# Side-chain replacements in an antibody Fv designed against phasin

The target was phasin from Hyphomicrobiales, possibly a single domain of it: MADKTAFEIPEPMRTFADKSVDQAKKAFDDFMTATVKAIDKAETSAKSLQSGTQDLNRQAIGFVEENVAATFEFAQKLVRAKTIEEFGELQKEFLAKQAEAVRGQSQNLTEMMGRVASDAATKAKG

The starting Fv, with each chain numbered sequentially: VH: QVQLVQSGAEVKKPGASVKVSCKASGYVSRLAYFHWVRQAPGQGLEWMGWILYGLGKTNFAQIFQGRVTLTRDTSISTAYMDLNRLKSDDTAVYYCARPSKKYSSPKYQQLAVWGAGTTVTVSS VL: DIQMTQSPSSLSASVGDRVTITCQASQDISSYLNWYQQQPGKAPKLLIYDASKLQTGVPSRFSGSGSGTDFTFTISSLQPEDIGTYYCQQSYDGPTFGGGTKLEIK

Modelled complex:
């Protein structure tokens, strides 16, 4: 009877998975380069935007970047794991870190949105 | 938890150039800025410029225009400062620094994370 | 460029004293002023940002106030570990530092 928990990934499959993660990382880097370029151009051109709104947009994009980078780091570690125990520990570590990271990001964005809304209301009255 | 590790001390002759590295621990956001600040012996802090990590776009203090070049290598999370045509009064400790707000725009930045500094000595 | 004039250039005080350092900007910089401590042989450490906000992990005896062109940094009760040089730095446009205040303990 085959052991359903045995870890028998062939090396060619590991090599293919590793290369696939590297290609996804490059595509994401290209996307981030384009995104940062668009932000820089918009902020240089739109001098009427409030600094708080610019910081909110940057923070939201930064958290997306942070989460994607963490996911690629996790995926790379999984591709290189040799045992089912390694898989389990990597998965537990990632889920715990990301749950806490997402919680903190949500709180930060909520606080920033409140400050931006408050600042906008104040300026509209003045 | 970001740490900035700088390259070691350098001794140079007038007219030479120096390249100082600043390696960040872990992934560096493409929105991040690296700042360079120097301090001559017994003197105050002097801002040199910043680089936008994701694009390599730079901005320099006027007195360093044409002498300083800022670059980075995203594959190794490292920023670089090159200063050419060195003079004896370029003898200083050179710091890299980053804002506490990782994703803020280049205005209104406060420098919360500092490297330990790189001593560059220019003598004949 | 925005010039920052910091005074005094040096001072000596006893443990427990209230210490005050001032910084004046050459133009209105709103509240975009930061304060740093640099101990001998070490990199600068951010203490106060945006004139009055305390950086995480910095003791509450440190405070800052002011807006526009005139800013004040205060240590309410000086401790032995507060020795060093203190710098103001405007972050409004093209960061510039004050000349520094060297603080010595009697």
């Amino acid at each position: 009877m085959a052991d359903k928990t045995a870890f028998e990934i062939p090396e060619p499959m590991r090599t293919f998975a590793d290369k696939s993660v590297d290609q996804a990382k490059k595509a994401f880097d290209d996307f981030m380069t384009a995104t940062v370029k668009a932000i820089d151009k918009a902020e240089t051109s739109a001098k009427s935007l409030q600094s708080g709104t610019q910081d909110l947009n940057r923070q939201a994009i930064g958290f997306v970047e942070e989460n994607v980078a963490a996911t690629f780091e996790f995926a790379q570690k999984l591709v290189r794991a040799k045992t089912i125990e390694e898989f389990g520990e990597l998965q537990k570590e990632f889920l715990a870190k990301q749950a806490e990271a997402v919680r903190g990001q949500s709180q930060n964005l909520t606080e920033m949105m409140g400050r931006v809304a408050s600042d906008a209301a104040t300026k509209a009255k003045g | 938890q970001v740490q900035l590790v700088q390259s070691g001390a350098e001794v140079k002759k007038p007219g030479a150039s120096v390249k100082v590295s600043c390696k960040a621990s872990g992934y560096v956001s493409r929105l991040a800025y690296f700042h360079w600040v120097r301090q001559a012996p017994g003197q105050g802090l002097e801002w040199m410029g910043w680089i936008l990590y994701g694009l390599g776009k730079t901005n320099f203090a006027q007195i360093f225009q044409g002498r300083v070049t800022l670059t980075r290598d995203t594959s190794i999370s490292t920023a670089y400062m090159d200063l050419n045509r060195l003079k004896s009064d370029d003898t200083a400790v050179y710091y890299c620094a980053r804002p506490s707000k990782k994703y803020s725009s280049p205005k209104y930045q406060q420098l919360a994370v500092w490297g330990a500094g790189t001593t560059v000595t220019v003598s004949s | 460029d925005i010039q920052m004039t910091q005074s005094p250039s040096s001072l000596s005080a006893s443990v427990g004293d209230r210490v005050t350092i001032t910084c004046q900007a050459s133009q209105d910089i709103s509240s975009y002023l930061n304060w740093y401590q640099q101990q001998p042989g070490k990199a600068p450490k951010l203490l106060i940002y945006d004139a009055s906000k305390l950086q995480t992990g910095v003791p509450s005896r440190f405070s800052g106030s002011g807006s526009g062109t005139d800013f004040t940094f205060t240590i309410s009760s000086l401790q032995p570990e507060d020795i060093g040089t203190y710098y103001c730095q405007q972050s409004y446009d093209g960061p510039t530092f004050g000349g520094g205040t060297k603080l010595e303990i009697k």

All structures and binding effects described here were predicted by computation, and none was measured.

## 1. VH R30F+L55I+S104R

In the starting design, the first reference, VH Arg30 formed a salt bridge with target Asp29 and lay against Met32. VH Leu55 rested on target Thr33, Val36 and Lys37, and the VH Ser104 backbone hydrogen-bonded to Arg58. (Residues without a VH or VL label are the target's.)

The modelled interface improved, and this mutant became the reference. VH Phe30 covered Asp29 and Met32, keeping a backbone hydrogen bond to Glu65. VH Ile55 added Asp40 to leucine's contacts, while VH Arg104 only grazed the target. Better nonpolar packing may have helped, but no replacement was tested alone.

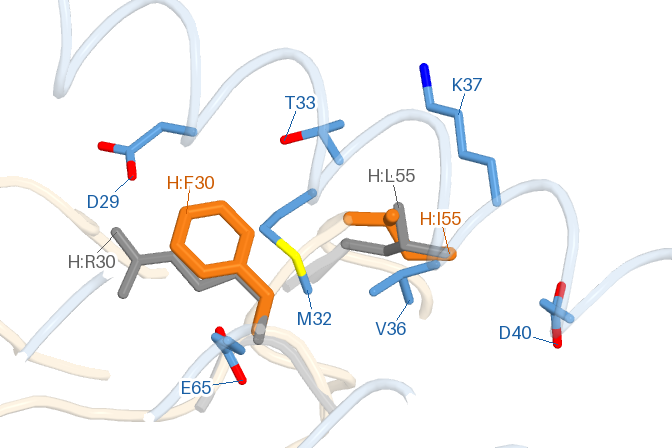
VH R30F and L55I near target Asp29, Met32, Val36 and Lys37, with old side chains gray, new ones orange and target residues blue. Only one of the repeated predictions is pictured each time, with dashes for its possible hydrogen bonds; only those that persist from model to model count as bonds in the text.

## 2. VH I55W

VH Ile55, in CDR-H2, sat on a helix at Thr33, Val36, Lys37 and Asp40.

The tryptophan mutant was a far poorer predicted binder, with no reliable pose. The indole ring was probably too large for a site that had accommodated leucine and isoleucine.

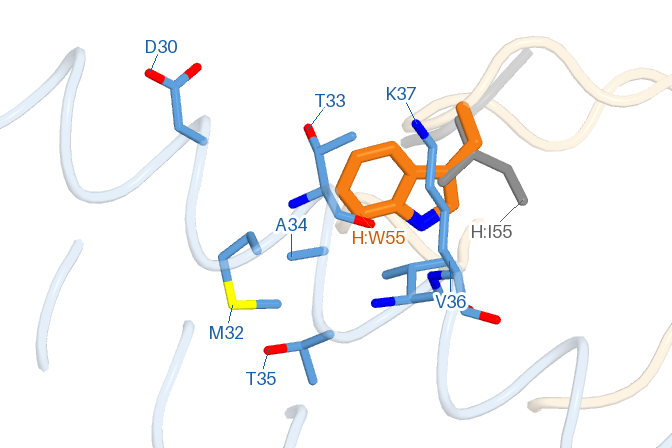
VH I55W laid onto the reference pose, near target Thr33, Val36 and Lys37.

## 3. VH S29P+K57Y + VL Y32K

VH Ser29 hydrogen-bonded to Glu65, VH Lys57 formed a salt bridge with Asp40, and VL Tyr32 brushed Ser51.

This mutant scored far below the reference and could not be placed with confidence. Proline lacks serine's hydroxyl and tyrosine lacks lysine's charge, so either loss could have contributed.

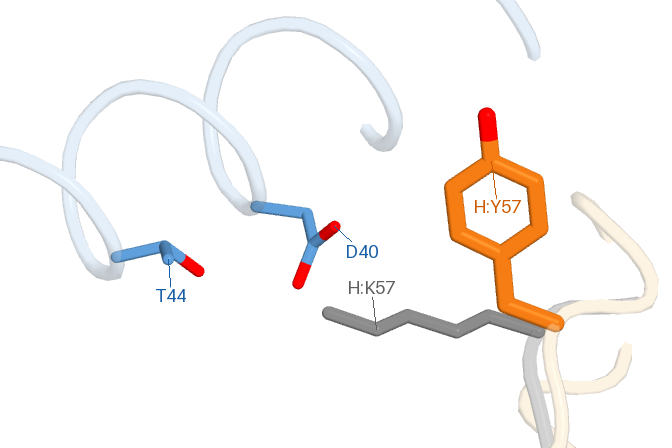
VH K57Y laid onto the reference pose, beside target Asp40 and Thr44.

## 4. VH S29H

Here the CDR-H1 serine that bonded to Glu65 was replaced on its own.

The modelled interface deteriorated sharply, leaving no dependable pose. Histidine can also donate a hydrogen bond, so its greater bulk and different geometry were the likely problem.

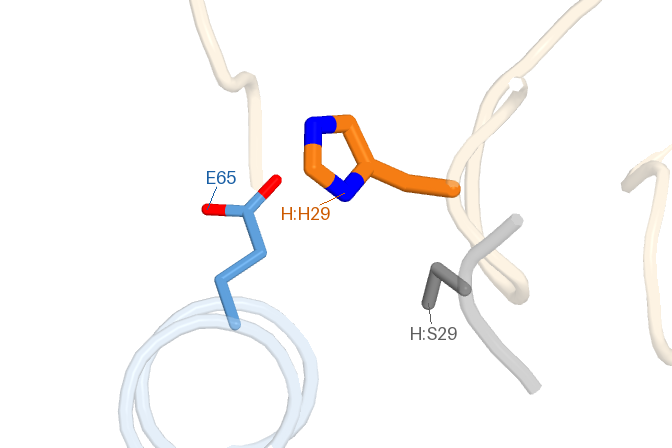
VH S29H beside target Glu65.

## 5. VH Y27K+I55D+Y103L

VH Tyr27 hydrogen-bonded to Glu65 and touched Ala69, and VH Ile55 covered the patch around Val36. VH Tyr103 lay along Arg58, Gln59, Gly62 and Glu66.

The mutant was expected to be a much weaker binder. The pose shifted, and although CDR-H3 found new polar partners, VH Lys27 and VH Leu103 scarcely reached the target. VH Asp55 sat close to Asp40, so charge repulsion may have compounded the lost packing.

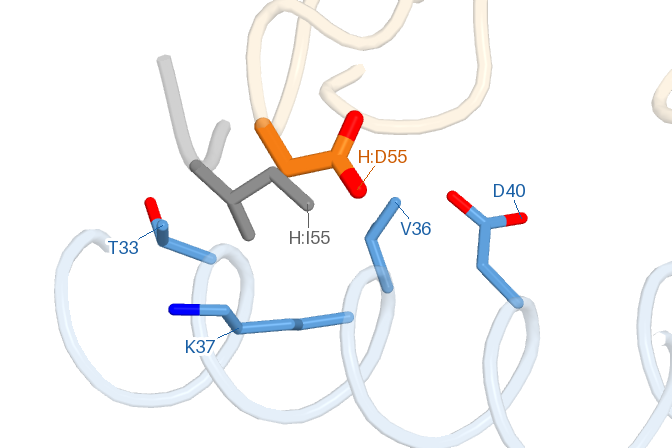
VH I55D near target Thr33, Val36, Lys37 and Asp40.

## 6. VH Y27R

VH Tyr27 offered Glu65 an uncharged hydrogen bond and packed against it and Ala69.

With arginine there, the design was a better predicted binder and became the reference. VH Arg27 kept the packing and formed salt bridges with both Asp29 and Glu65. Its long, positive side chain apparently suited this acidic pair. CDR-H3 also adjusted, VH Arg104 gaining contacts as VH Tyr103 lost some.

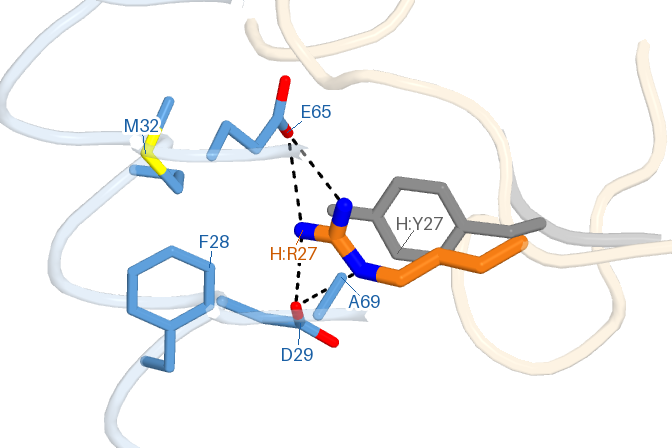
VH Y27R with target Asp29, Glu65 and Ala69.

## 7. VH L52Q+P106R+Q109S

VH Leu52 packed against Val36, VH Pro106 grazed Arg58, and VH Gln109 had no lasting target contact.

The mutant scored level with the reference, which was retained. VH Gln52 only skimmed Val36, neither VH Arg106 nor VH Ser109 engaged the target steadily, and several contacts with Arg58 disappeared. These losses were evidently inexpensive or offset.

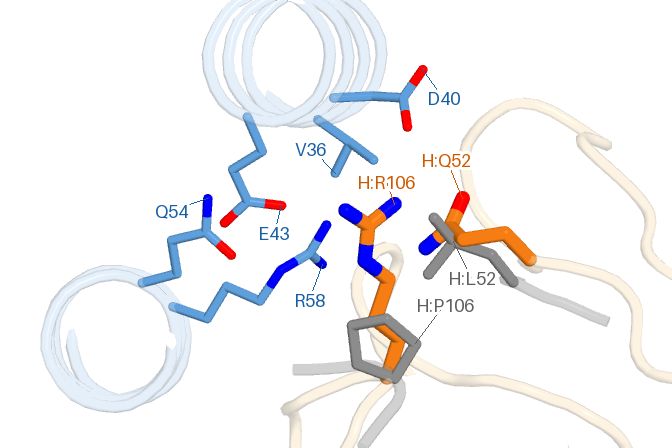
VH P106R and L52Q near target Val36, Glu43 and Arg58.

## 8. VH S105R+P106R + VL P95L

The VH Ser105 backbone bonded to Asp55, and VH Pro106 lay at the edge of Arg58. VL Pro95 made no steady contact with phasin.

A large deterioration of the modelled interface followed, and no credible pose emerged. Removing prolines from both CDR-H3 and CDR-L3 may have altered the loops' shapes, but the contacts did not identify a cause.

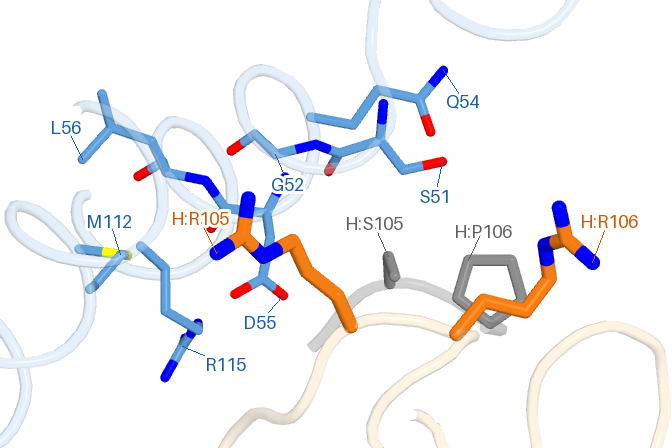
VH S105R and P106R laid onto the reference pose, near target Gln54, Asp55 and Arg115.

## 9. VH L52Q

This mutant isolated the replacement of VH Leu52, which rested on Val36.

Predicted binding was essentially unchanged, and the reference stayed. Glutamine again made only glancing contact, while CDR-H3 exchanged some interactions for others. Leucine's packing here therefore seemed dispensable.

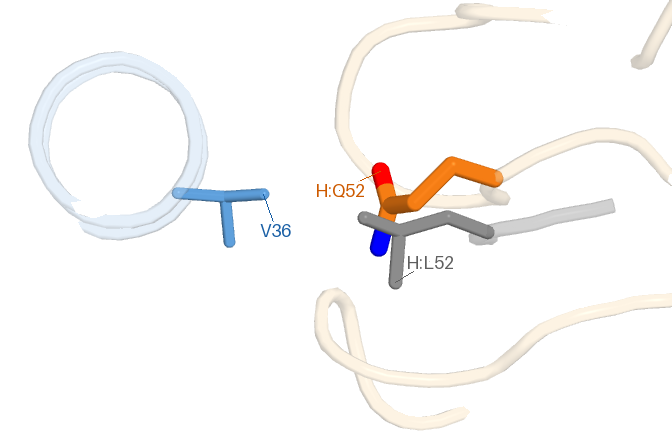
VH L52Q beside target Val36.

## 10. VH L52Q+S105R+P106R

The old contacts were those of VH Leu52 with Val36, the VH Ser105 backbone with Asp55 and, faintly, VH Pro106 with Arg58.

This combination was expected to be a stronger binder and became the reference. VH Arg105 lay against Asp55, and VH Arg106 formed a salt bridge with Glu43, despite approaching the positive Arg58. Since VH L52Q alone was neutral, the arginine pair probably supplied the gain by complementing these acidic residues. In hindsight, suspicion in mutant 8 fell on VL P95L, although that mutant also lacked VH L52Q.

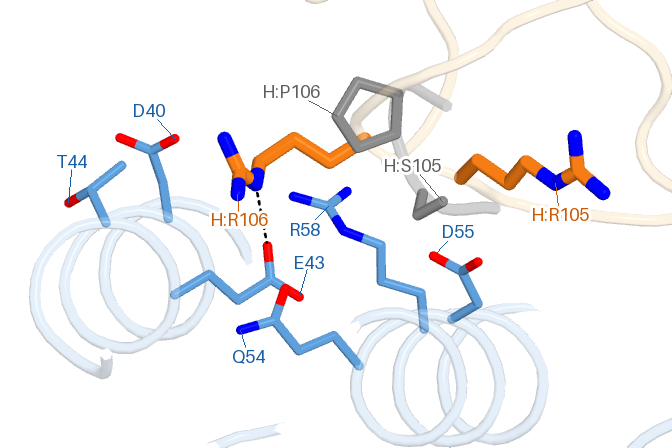
VH P106R and S105R near target Glu43, Asp55 and Arg58.

## 11. VH R105Q

VH Arg105 packed against Asp55 without forming a salt bridge.

Glutamine gave a poorer predicted binder. Yet it touched Glu43 and Ser51, hydrogen-bonded to Gln54 and made a backbone bond to Asp55. Its own contacts thus did not explain the decline. Loss of positive charge near Asp55 may have mattered, as may the neighbouring VH Arg104 losing its packing on Arg58 and a hydrogen bond to Gln59.

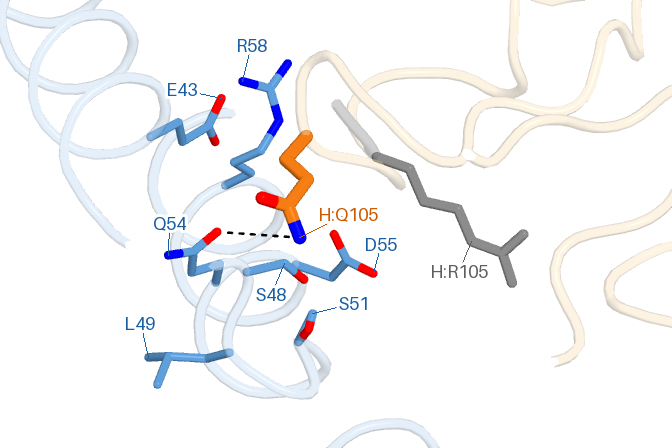
VH R105Q among target Glu43, Ser51, Gln54 and Asp55.

## 12. VH F30P+I55L+R105S

VH Phe30 covered Asp29, Met32 and Thr33, with a backbone bond to Glu65. VH Ile55 touched Val36, Lys37 and Asp40, and VH Arg105 touched Asp55.

The mutant fell far below the reference in the predictions and had no trustworthy pose. Two replacements merely restored starting residues, making VH Pro30 the main suspect. Proline removes the aromatic surface and constrains the backbone.

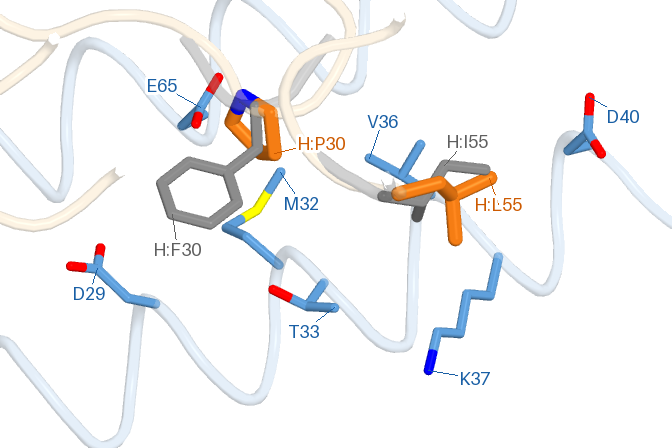
VH F30P and I55L laid onto the reference pose, near target Met32, Val36 and Glu65.

## 13. VH Y103D+R104T+R106F

In the current reference, VH Tyr103 rested on Met112 and Arg115. VH Arg104 stretched across Arg58, Gln59, Gly62 and Phe63 and formed a salt bridge with Glu66, while VH Arg106 paired with Glu43.

The modelled interface deteriorated. VH Asp103 made no steady contact, and VH Thr104 and VH Phe106 engaged only Arg58. Lost packing and lost salt bridges probably both contributed.

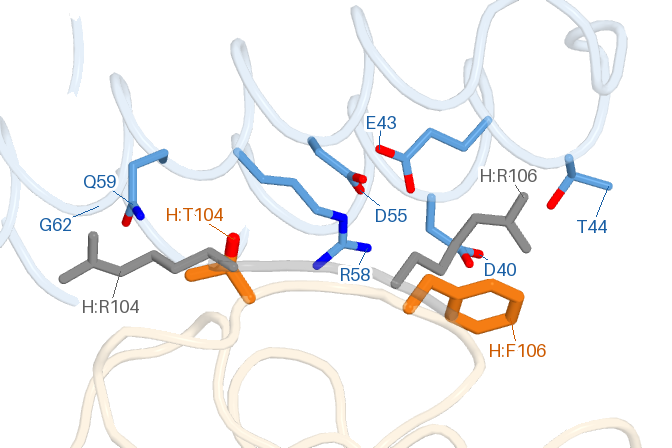
VH R104T and R106F near target Glu43, Arg58 and Gln59.

## 14. VH S29Y+R104P+R105Y

VH Ser29 bonded to Glu65, VH Arg104 spanned the helix from Arg58 to Glu66, and VH Arg105 lay on Asp55.

Much weaker binding was predicted, with no settled pose. As in mutant 4, a ring replaced the small VH Ser29, but proline could equally have distorted CDR-H3.

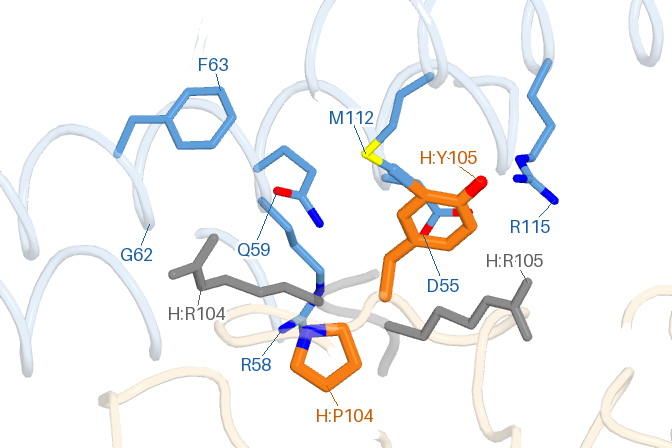
VH R105Y and R104P near target Asp55, Arg58, Gln59 and Phe63.

## 15. VH F30T+K101N+R104W

VH Phe30 covered the Met32 patch. VH Lys101 and VH Arg104 each formed a salt bridge with Glu66 and a backbone bond to Gln59.

The mutant scored below the reference. VH Thr30 kept Met32 and added a hydrogen bond to Glu65, VH Trp104 reproduced arginine's packing, and VH Asn101 disengaged. Both salt bridges to Glu66 were gone, suggesting that packing could not substitute for charge, though the missing VH Phe30 ring may also have counted.

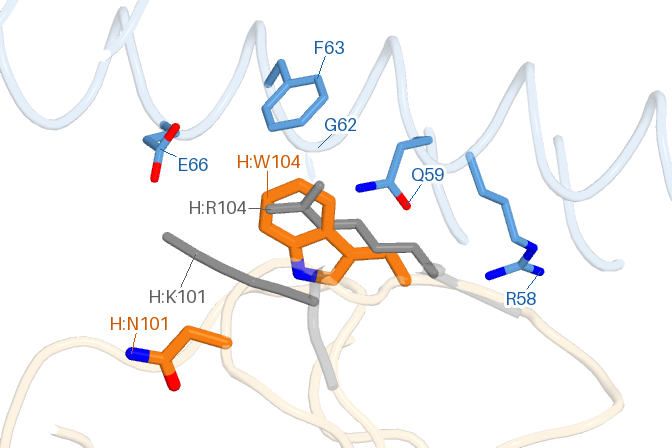
VH R104W and K101N near target Gln59, Phe63 and Glu66.

## 16. VH F30P+R104S+R105S

VH Phe30 lay on Asp29, Met32 and Thr33, while VH Arg104 and VH Arg105 covered the stretch from Asp55 to Glu66.

This was a far poorer predicted binder, and its pose shifted. VH Pro30 lost the backbone bond to Glu65 and sat on Met32, Ala69 and Phe72. VH Ser104 hardly touched the target, and VH Ser105 lay against Glu43. As in mutant 12, proline was suspect but was not separated from the loss of arginine.

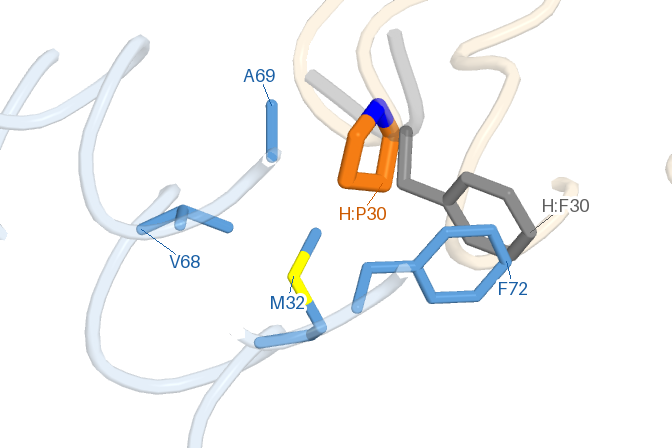
VH F30P near target Met32, Ala69 and Phe72, with the reference laid onto the new pose.

## The resulting design

The best design was mutant 10, which carried VH Y27R+R30F+L52Q+L55I+S104R+S105R+P106R. It scored far above the starting design and had a confidently predicted interface.

Its sequence was: VH: QVQLVQSGAEVKKPGASVKVSCKASGRVSFLAYFHWVRQAPGQGLEWMGWIQYGIGKTNFAQIFQGRVTLTRDTSISTAYMDLNRLKSDDTAVYYCARPSKKYRRRKYQQLAVWGAGTTVTVSS VL: DIQMTQSPSSLSASVGDRVTITCQASQDISSYLNWYQQQPGKAPKLLIYDASKLQTGVPSRFSGSGSGTDFTFTISSLQPEDIGTYYCQQSYDGPTFGGGTKLEIK

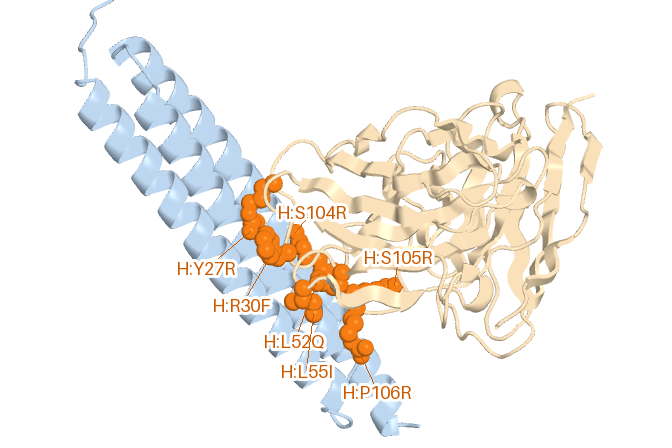
The final complex, with the target pale blue, the Fv pale orange and side chains differing from the start as orange spheres.

The predictions favored a VH-dominated interface that set positive side chains against the acidic residues of phasin's helices. VH Arg27 paired with Asp29 and Glu65, VH Lys57 with Asp40, VH Lys101 and VH Arg104 with Glu66, and VH Arg106 with Glu43. Beside Asp55, arginine at VH 105 was preferred to glutamine.

The nonpolar surface was covered by VH Phe30 on Met32, VH Leu31 on Val36 and Ile61, and a medium-sized aliphatic residue at VH 55, with VH Tyr103 resting on Met112 and Arg115. VH 29 favored a small hydrogen-bond donor toward Glu65, whereas VH 52 accepted leucine or glutamine.

The clearest things to avoid were tryptophan at VH 55 and histidine at VH 29. Evidence from combined replacements also argued against aspartate near Asp40, new prolines in CDR-H1 or CDR-H3, removal of VL Pro95, and loss of the positive charges in CDR-H3.